# Designing a minibinder against a bacterial serine acetyltransferase

The target is the bacterial 50S ribosomal protein L7 serine acetyltransferase.

Target sequence: MFGMKVNEQITLKILEVHDTEALFNLVNRSRNSLREWLPWVDATEQSSDTRAFIKRGLLQFADGNGFQCGIWYGGTLVGVIGLHEINHMHRKTSLGYYLDKQYEGHGIMTQAVEALIKYCFDEIDLNRIEISVAVNNEKSQAIPERLGFTREGMLRDNELLNGIYSSSYIYSLLKSEFNEG

Starting binder, 69 residues: SFESLARSTVRVRLDDQASEEQVDELIDRLRAAYPELFEGDNSFFHRSKSLREMLEEVGLDEMIAEVRQ

Folding the sequences together gives this model.
């Protein structure tokens, strides 16, 4: 429920303040790989920066405007998955995620995304879910592609990453497509 | 759990300046108003009301004023 059990190894839980050190340590040990694609990583310098992120996520949850979950694999915090915001008028949201490099290749993120998609469609009755991915980030692109998302287009020069503009693909999935599947 | 998240939210909303008694008081009021949310069949989101709105119904704004004084 607020710990969504994906399977025997994977649990999603909304991040709380007591998770601050675990999350800060995750970002630190994966910093070099995460900073390649995530522009905020260099600004995460102290555990207080991570605590502020978690507090913002709790307020986001309280407002009904999304949330940020830790991905727990065998009791270890290995990643984050969350909803950036929820547009209740148009019943849509977008997902963001990242995973500890050491835990890639275990199907963890695909299963986490699928579970969150199911929750979004079945429990909060959304219609449309979006994922935006840098065009050169093939590992991250594989997730919406594997889950049957439609690639709708490209946002040119969408992010400034390490001094270089990066374009993004926009993927989407509709509730009707998920239920047919 | 919902209770754990609600407590965390109250503490954040009160800038970590609430006593545990004040947090307990708001959570007790919330449980009395919305007992089903504490019983384990709730979702991450309640589509008719947000947690913020529920907390406001049970005195959050008044508690904010109290902890600032």
């Amino acid at each position: 429920m607020f710990g969504m059990k994906v399977n025997e190894q994977i649990t999603l839980k909304i991040l709380e303040v007591h998770d601050t050190e675990a999350l800060f340590n995750l970002v630190n040990r994966s910093r070099n790989s995460l900073r390649e694609w995530l522009p905020w990583v260099d600004a995460t310098e102290q555990s207080s920066d991570t605590r502020a992120f978690i507090k913002r996520g709790l307020l986001q949850f309280a407002d009904g405007n999304g949330f940020q979950c830790g991905i727990w694999y065998g009791g270890t915090l290995v990643g984050v998955i969350g909803l950036h915001e929820i547009n209740h008028m148009h019943r849509k949201t977008s997902l963001g995620y990242y995973l500890d490099k050491q835990y890639e290749g275990h199907g963890i993120m695909t299963q986490a995304v699928e579970a969150l998609i199911k929750y979004c469609f079945d429990e909060i009755d959304l219609n449309r879910i979006e994922i935006s991915v840098a065009v050169n980030n093939e590992k991250s692109q594989a997730i919406p592609e594997r889950l049957g998302f439609t690639r709708e287009g490209m946002l040119r020069d969408n992010e400034l990453l390490n001094g270089i503009y990066s374009s993004s693909y926009i993927y989407s999935l509709l509730k009707s497509e998920f239920n047919e599947g | 759990s919902f209770e754990s998240l609600a407590r965390s939210t109250v503490r954040v909303r009160l800038d970590d300046q609430a006593s545990e008694e004040q947090v307990d008081e708001l959570i007790d009021r919330l449980r009395a108003a919305y007992p089903e949310l504490f019983e384990g069949d709730n979702s991450f989101f309640h589509r008719s009301k947000s947690l913020r709105e529920m907390l406001e119904e049970v005195g959050l704004d008044e508690m904010i004023a109290e902890v600032r004084q």

Binder helix 1 lies along target F2, I14, E16 and the helix running from K55 to D63. On binder helix 4, F45 rests against target F61, F67, Y119 and I124. At the start of binder helix 5, L51 and R52 form backbone hydrogen bonds with target A62, and R52 pairs with target D63.

All structures and binding outcomes here are computed, and none has been measured. Each trial mutates the parent, the best design so far.

## 1. L5V, G40I and S50L

Binder L5 packs against target F2, I14, E16 and F61. In the binder's loops, G40 has no stable partner and S50 touches target D63.

Predicted affinity decreases sharply, and no reliable binding pose emerges. Shortening a well-packed leucine or stiffening a glycine loop could be responsible, but the mutations cannot be separated.

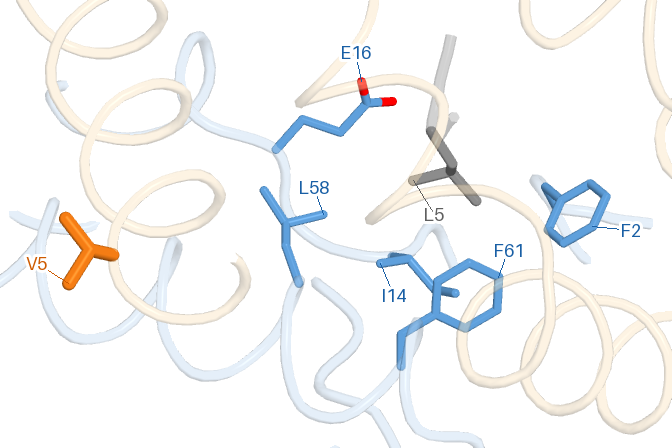
L5V overlaid on the parent's pose, with the old side chain gray, the new one orange, and target F2, I14, E16, L58 and F61 blue. In every panel, a dashed line is a polar contact in that particular model; the text counts only contacts that most of the models share.

## 2. S43T

Binder S43, on helix 4, only grazes target M1, F2 and Y119.

Predicted affinity is essentially unchanged, and the parent stays. Threonine merely brushes target F2 and G3, suggesting that this position is peripheral.

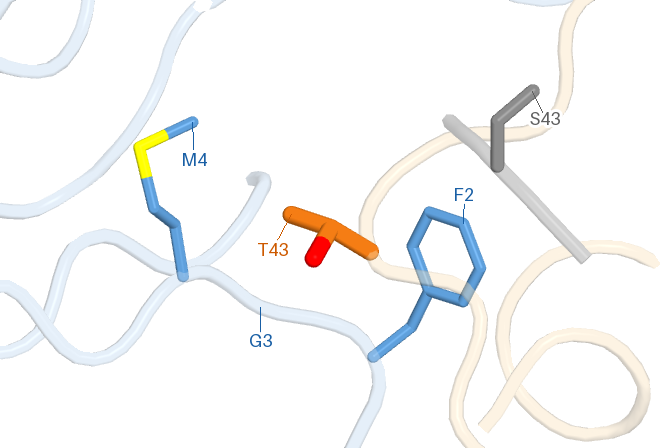
S43T near target F2, G3 and M4, with the parent overlaid on the new pose.

## 3. S4A and R47Q

Binder S4 hydrogen-bonds to target E16, while the loop residue R47 makes no lasting contact.

The variant underperforms in silico. Alanine cannot make that side-chain bond, Q47 finds no partner, and binder F45 loses target F67. The missing bond may contribute, although R47Q could also matter.

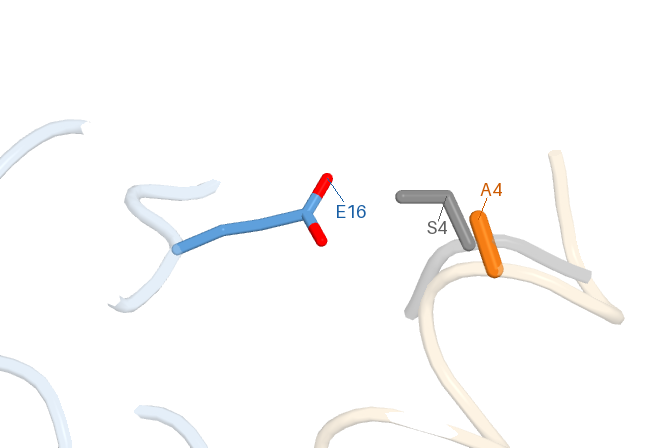
S4A beside target E16.

## 4. T9V, D41E and E57D

On helix 1, binder T9 lightly touches target L58 and A62. Binder D41 and E57 have no steady contacts.

Predicted affinity increases, and all three mutations enter the parent. V9 packs against target L58 and A62, while the acidic residues remain unengaged. Exchanging a hydroxyl for a methyl plausibly suits this nonpolar patch, though T9V is not tested alone.

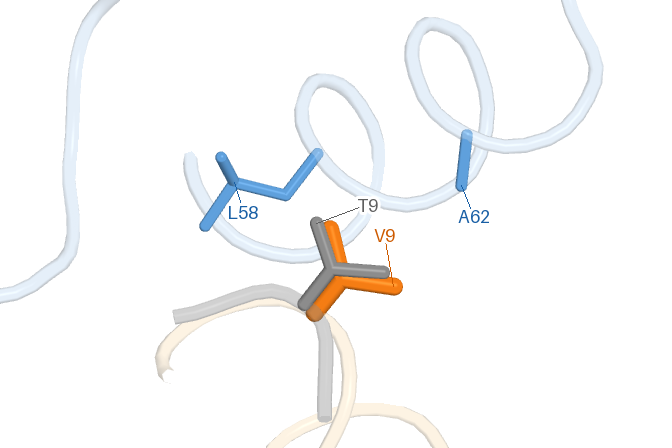
T9V beside target L58 and A62.

## 5. F45H

Binder F45 sits among target F61, F67, Y119 and I124.

This variant falls far below the parent in silico. Histidine holds no steady contact, the pose shifts, and binder R13, F44 and S50 lose contacts too. A smaller, more polar ring seems a poor anchor for this hydrophobic pocket.

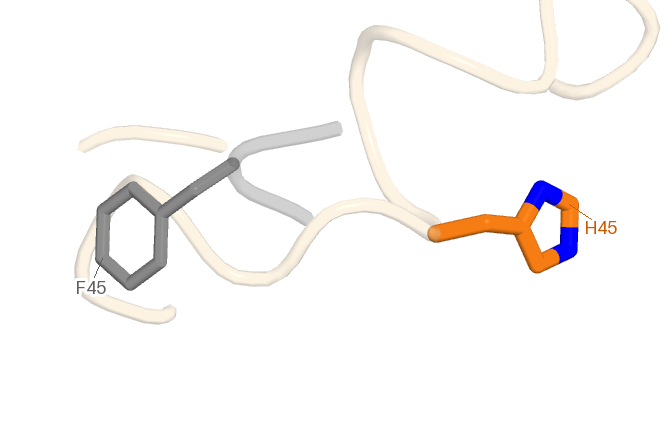
F45H with the parent overlaid on the new pose and no target residue close enough to draw.

## 6. S4H

The hydroxyl of binder S4 bonds to target E16.

Histidine outperforms serine in silico and is carried forward. In this model H4 only skims target E16, while binder R52 gains packing against target A62. These contacts do not readily explain the gain, although later models of the same design show H4 packing against and hydrogen-bonding to E16.

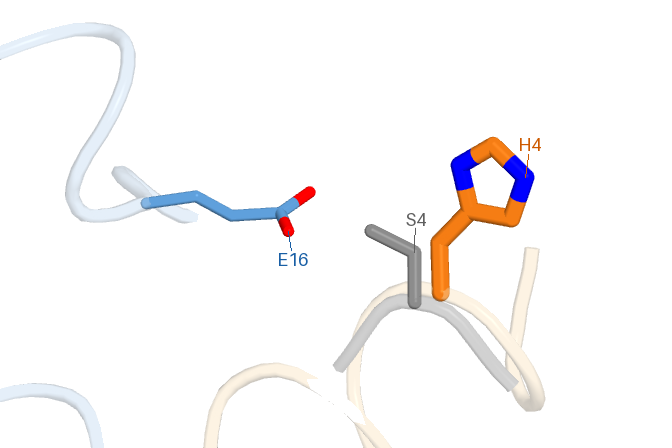
S4H beside target E16.

## 7. L5G and D16I

Binder L5 contacts target F2, I14, E16 and F61. The binder's loop residue D16 forms salt bridges with target R51 and K55.

The result is a large drop in predicted affinity. G5 hardly reaches target F61, I16 has no stable partner, and binder L51 also loses F61. Lost packing, lost charge pairing and glycine's tendency to weaken helices may all contribute.

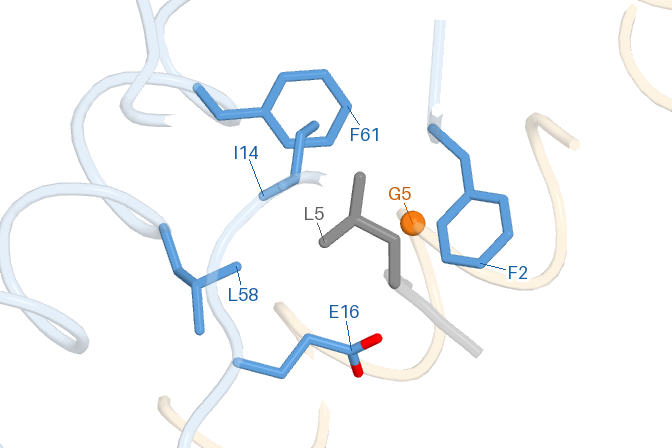
L5G amid target F2, I14, E16, L58 and F61.

## 8. E41M and F45W

On helix 4, binder E41 makes no steady contact, and F45 packs against target Y119 and I124 in the current parent.

The pair outperforms in silico, giving a new parent. M41 packs against target F2 and F61. W45 reaches target F61, G64, F67, I86, Y119 and I124, and hydrogen-bonds to Y119. Binder F2 and F44 both lose target F2. Tryptophan probably fills the pocket more completely while methionine covers neighboring aromatic surface, but their separate contributions are unknown.

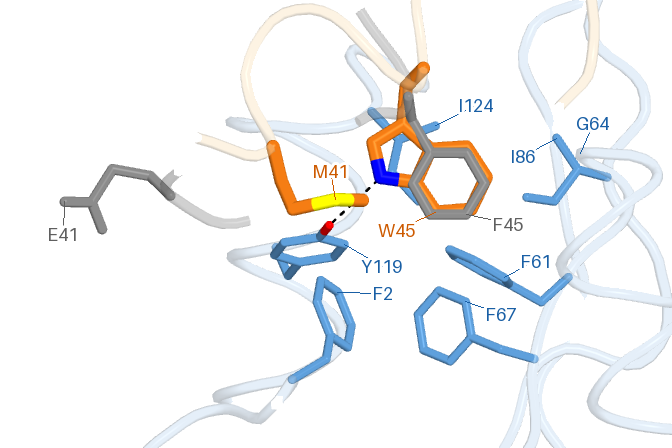
E41M and F45W with target F2, F61, G64, F67, I86, Y119 and I124.

## 9. W45H and S50T

Binder W45 spans the pocket and bonds to target Y119, while binder S50 touches target D63.

Predicted affinity decreases, so the parent is retained. T50 preserves the D63 contact, but H45 packs only against target I124. As in trial 5, histidine appears to leave the pocket underfilled.

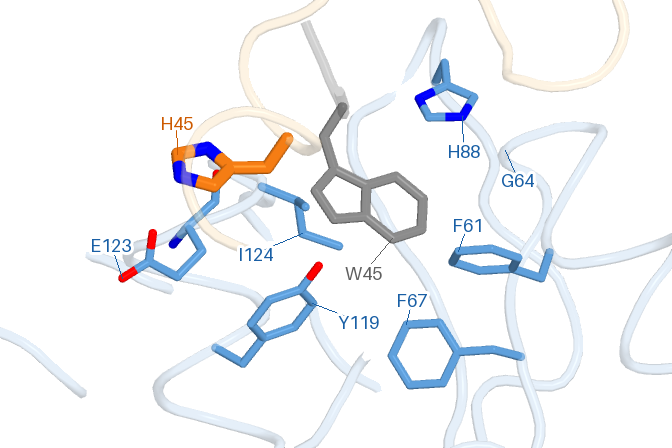
W45H with target F61, F67, Y119, I124 and nearby residues.

## 10. L5Q, S8M and R52K

Binder L5 packs against target F2, I14 and F61. Binder S8 bonds to target E16 and touches L58, while binder R52 engages target A62 and D63.

The variant underperforms badly in silico. The pose shifts, Q5 keeps only target F61, M8 barely meets E16 and L58, and binder W45 loses part of its pocket. Since K52 preserves the backbone bond and salt bridge, the helix 1 mutations are the likelier cause.

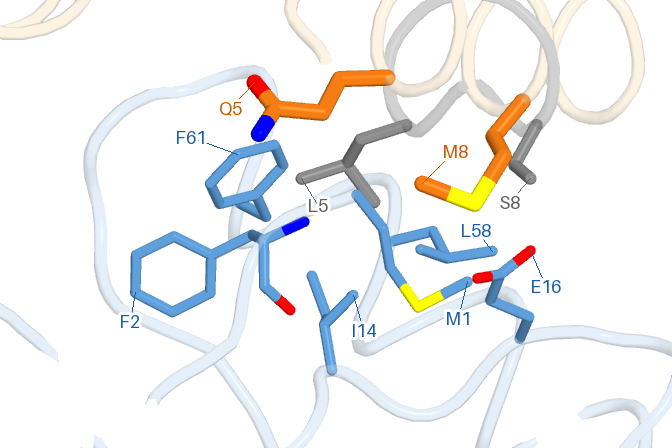
L5Q and S8M near target F2, I14, E16, L58 and F61.

## 11. S8D, V9L and S50A

Binder S8 contacts target E16 and L58, binder V9 packs against target L58 and A62, and binder S50 touches target D63.

Predicted affinity falls steeply, with no dependable pose to inspect. Aspartate might repel target E16, and leucine might crowd the space that valine occupies, but both explanations are conjecture.

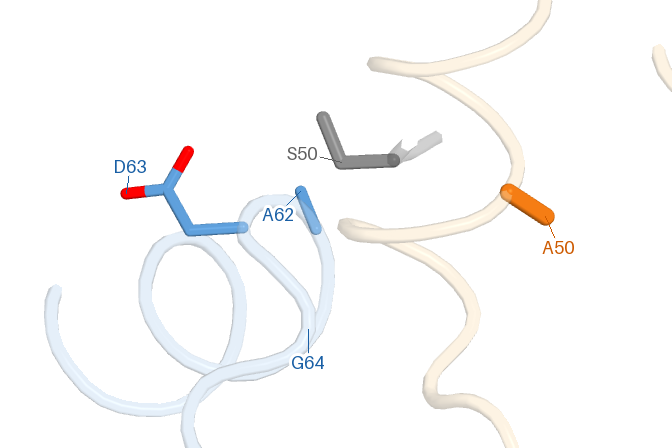
S50A overlaid on the parent's pose, beside target A62, D63 and G64.

## 12. H4S, V9T and W45F

These mutations restore starting residues. Binder H4 contacts target E16, V9 meets target L58 and A62, and W45 fills the pocket by target Y119.

In silico, the combination greatly underperforms. S4 still bonds to target E16, but the pose shifts and T9 and F45 make only glancing contacts. This suggests that the three replaced residues matter collectively, without ranking them.

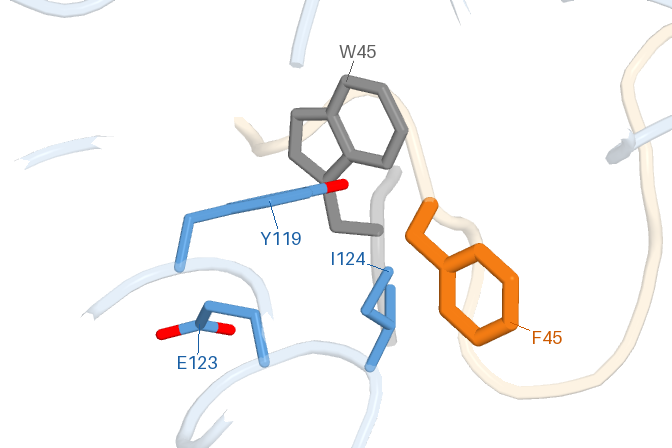
W45F near target Y119, E123 and I124, with the parent overlaid on the new pose.

## 13. S1I and L51T

Binder S1 makes a backbone hydrogen bond with target M1. Binder L51 packs against target F61 and A62 and bonds to the A62 backbone.

Predicted affinity decreases greatly. I1 trades its bond for packing on target F2, which binder L5 loses. T51 holds target A62 but loses F61, probably because threonine is too short. Either end of this rearrangement could be costly.

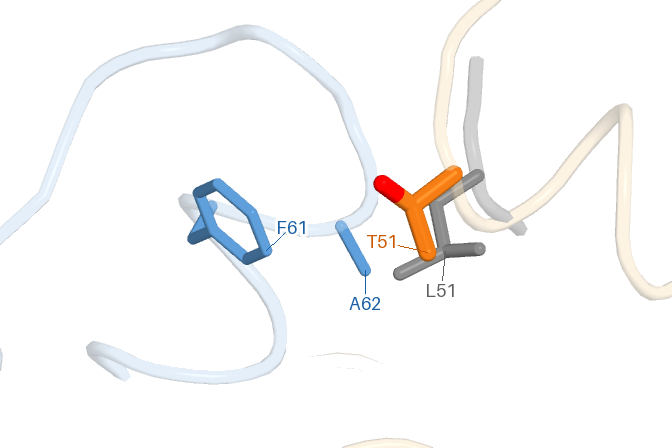
L51T beside target F61 and A62.

## 14. D16L and F44Y

Binder D16 pairs with target K55, and binder F44 packs against target F61.

The parent outperforms this variant in silico. Y44 keeps the packing and adds a hydrogen bond to the backbone of target F61, but L16 has no steady contact. The lost salt bridge is a plausible cause, consistent with trial 7.

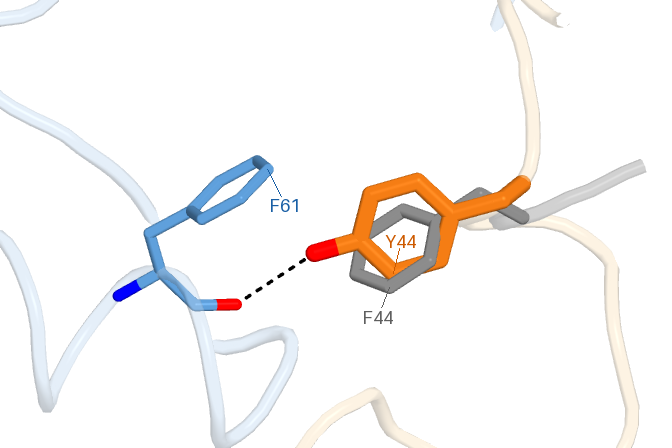
F44Y beside target F61.

## 15. V12I

On helix 1, binder V12 packs against target K55 and L59.

Predicted affinity holds about level, and valine stays. I12 also reaches target L58, while binder R52 loses packing on target A62. The position apparently tolerates an extra carbon without clear benefit.

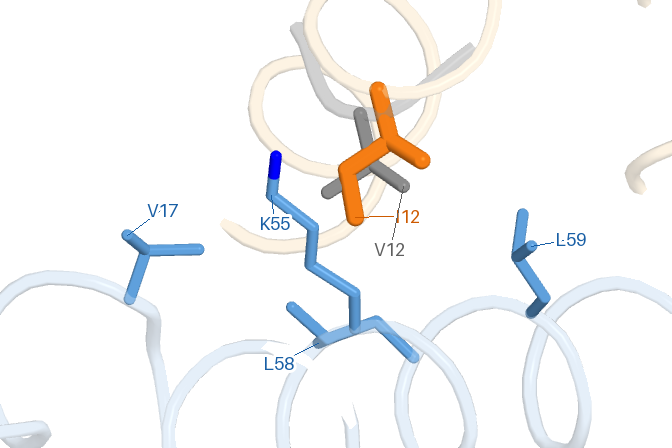
V12I with target V17, K55, L58 and L59.

## What this target wants from a binder

The best design comes from trial 8 and far outperforms the start in silico, with a confidently predicted interface. It carries S4H, T9V, D41M, F45W and E57D.

Final sequence: SFEHLARSVVRVRLDDQASEEQVDELIDRLRAAYPELFEGMNSFWHRSKSLREMLEDVGLDEMIAEVRQ

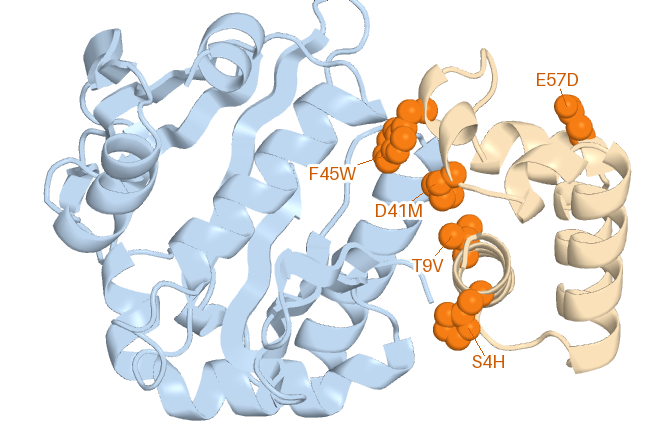
The final complex, with the target pale blue, the binder pale orange and side chains that differ from the start as orange spheres.

The predictions favor hydrophobic coverage of target F61 and its surroundings. At binder position 45, they favor a large aromatic, with tryptophan reaching target F67, I86, Y119 and I124. Binder L5, M41, F44 and L51 surround target F61, while compact nonpolar residues at binder positions 9 and 12 cover the target helix around L58 and L59.

Polar partners complete the modelled interface: binder H4 and S8 for target E16, binder D16 for target K55, and binder R52 for target D63. Binder L51 and R52 also bond to the backbone of target A62.

The clearest thing to avoid is histidine at binder position 45. The predictions also disfavor variants that shrink L5 or L51, put a polar residue at position 5, replace S8 with methionine or aspartate, or remove the charge of D16, although that evidence comes from combined mutations.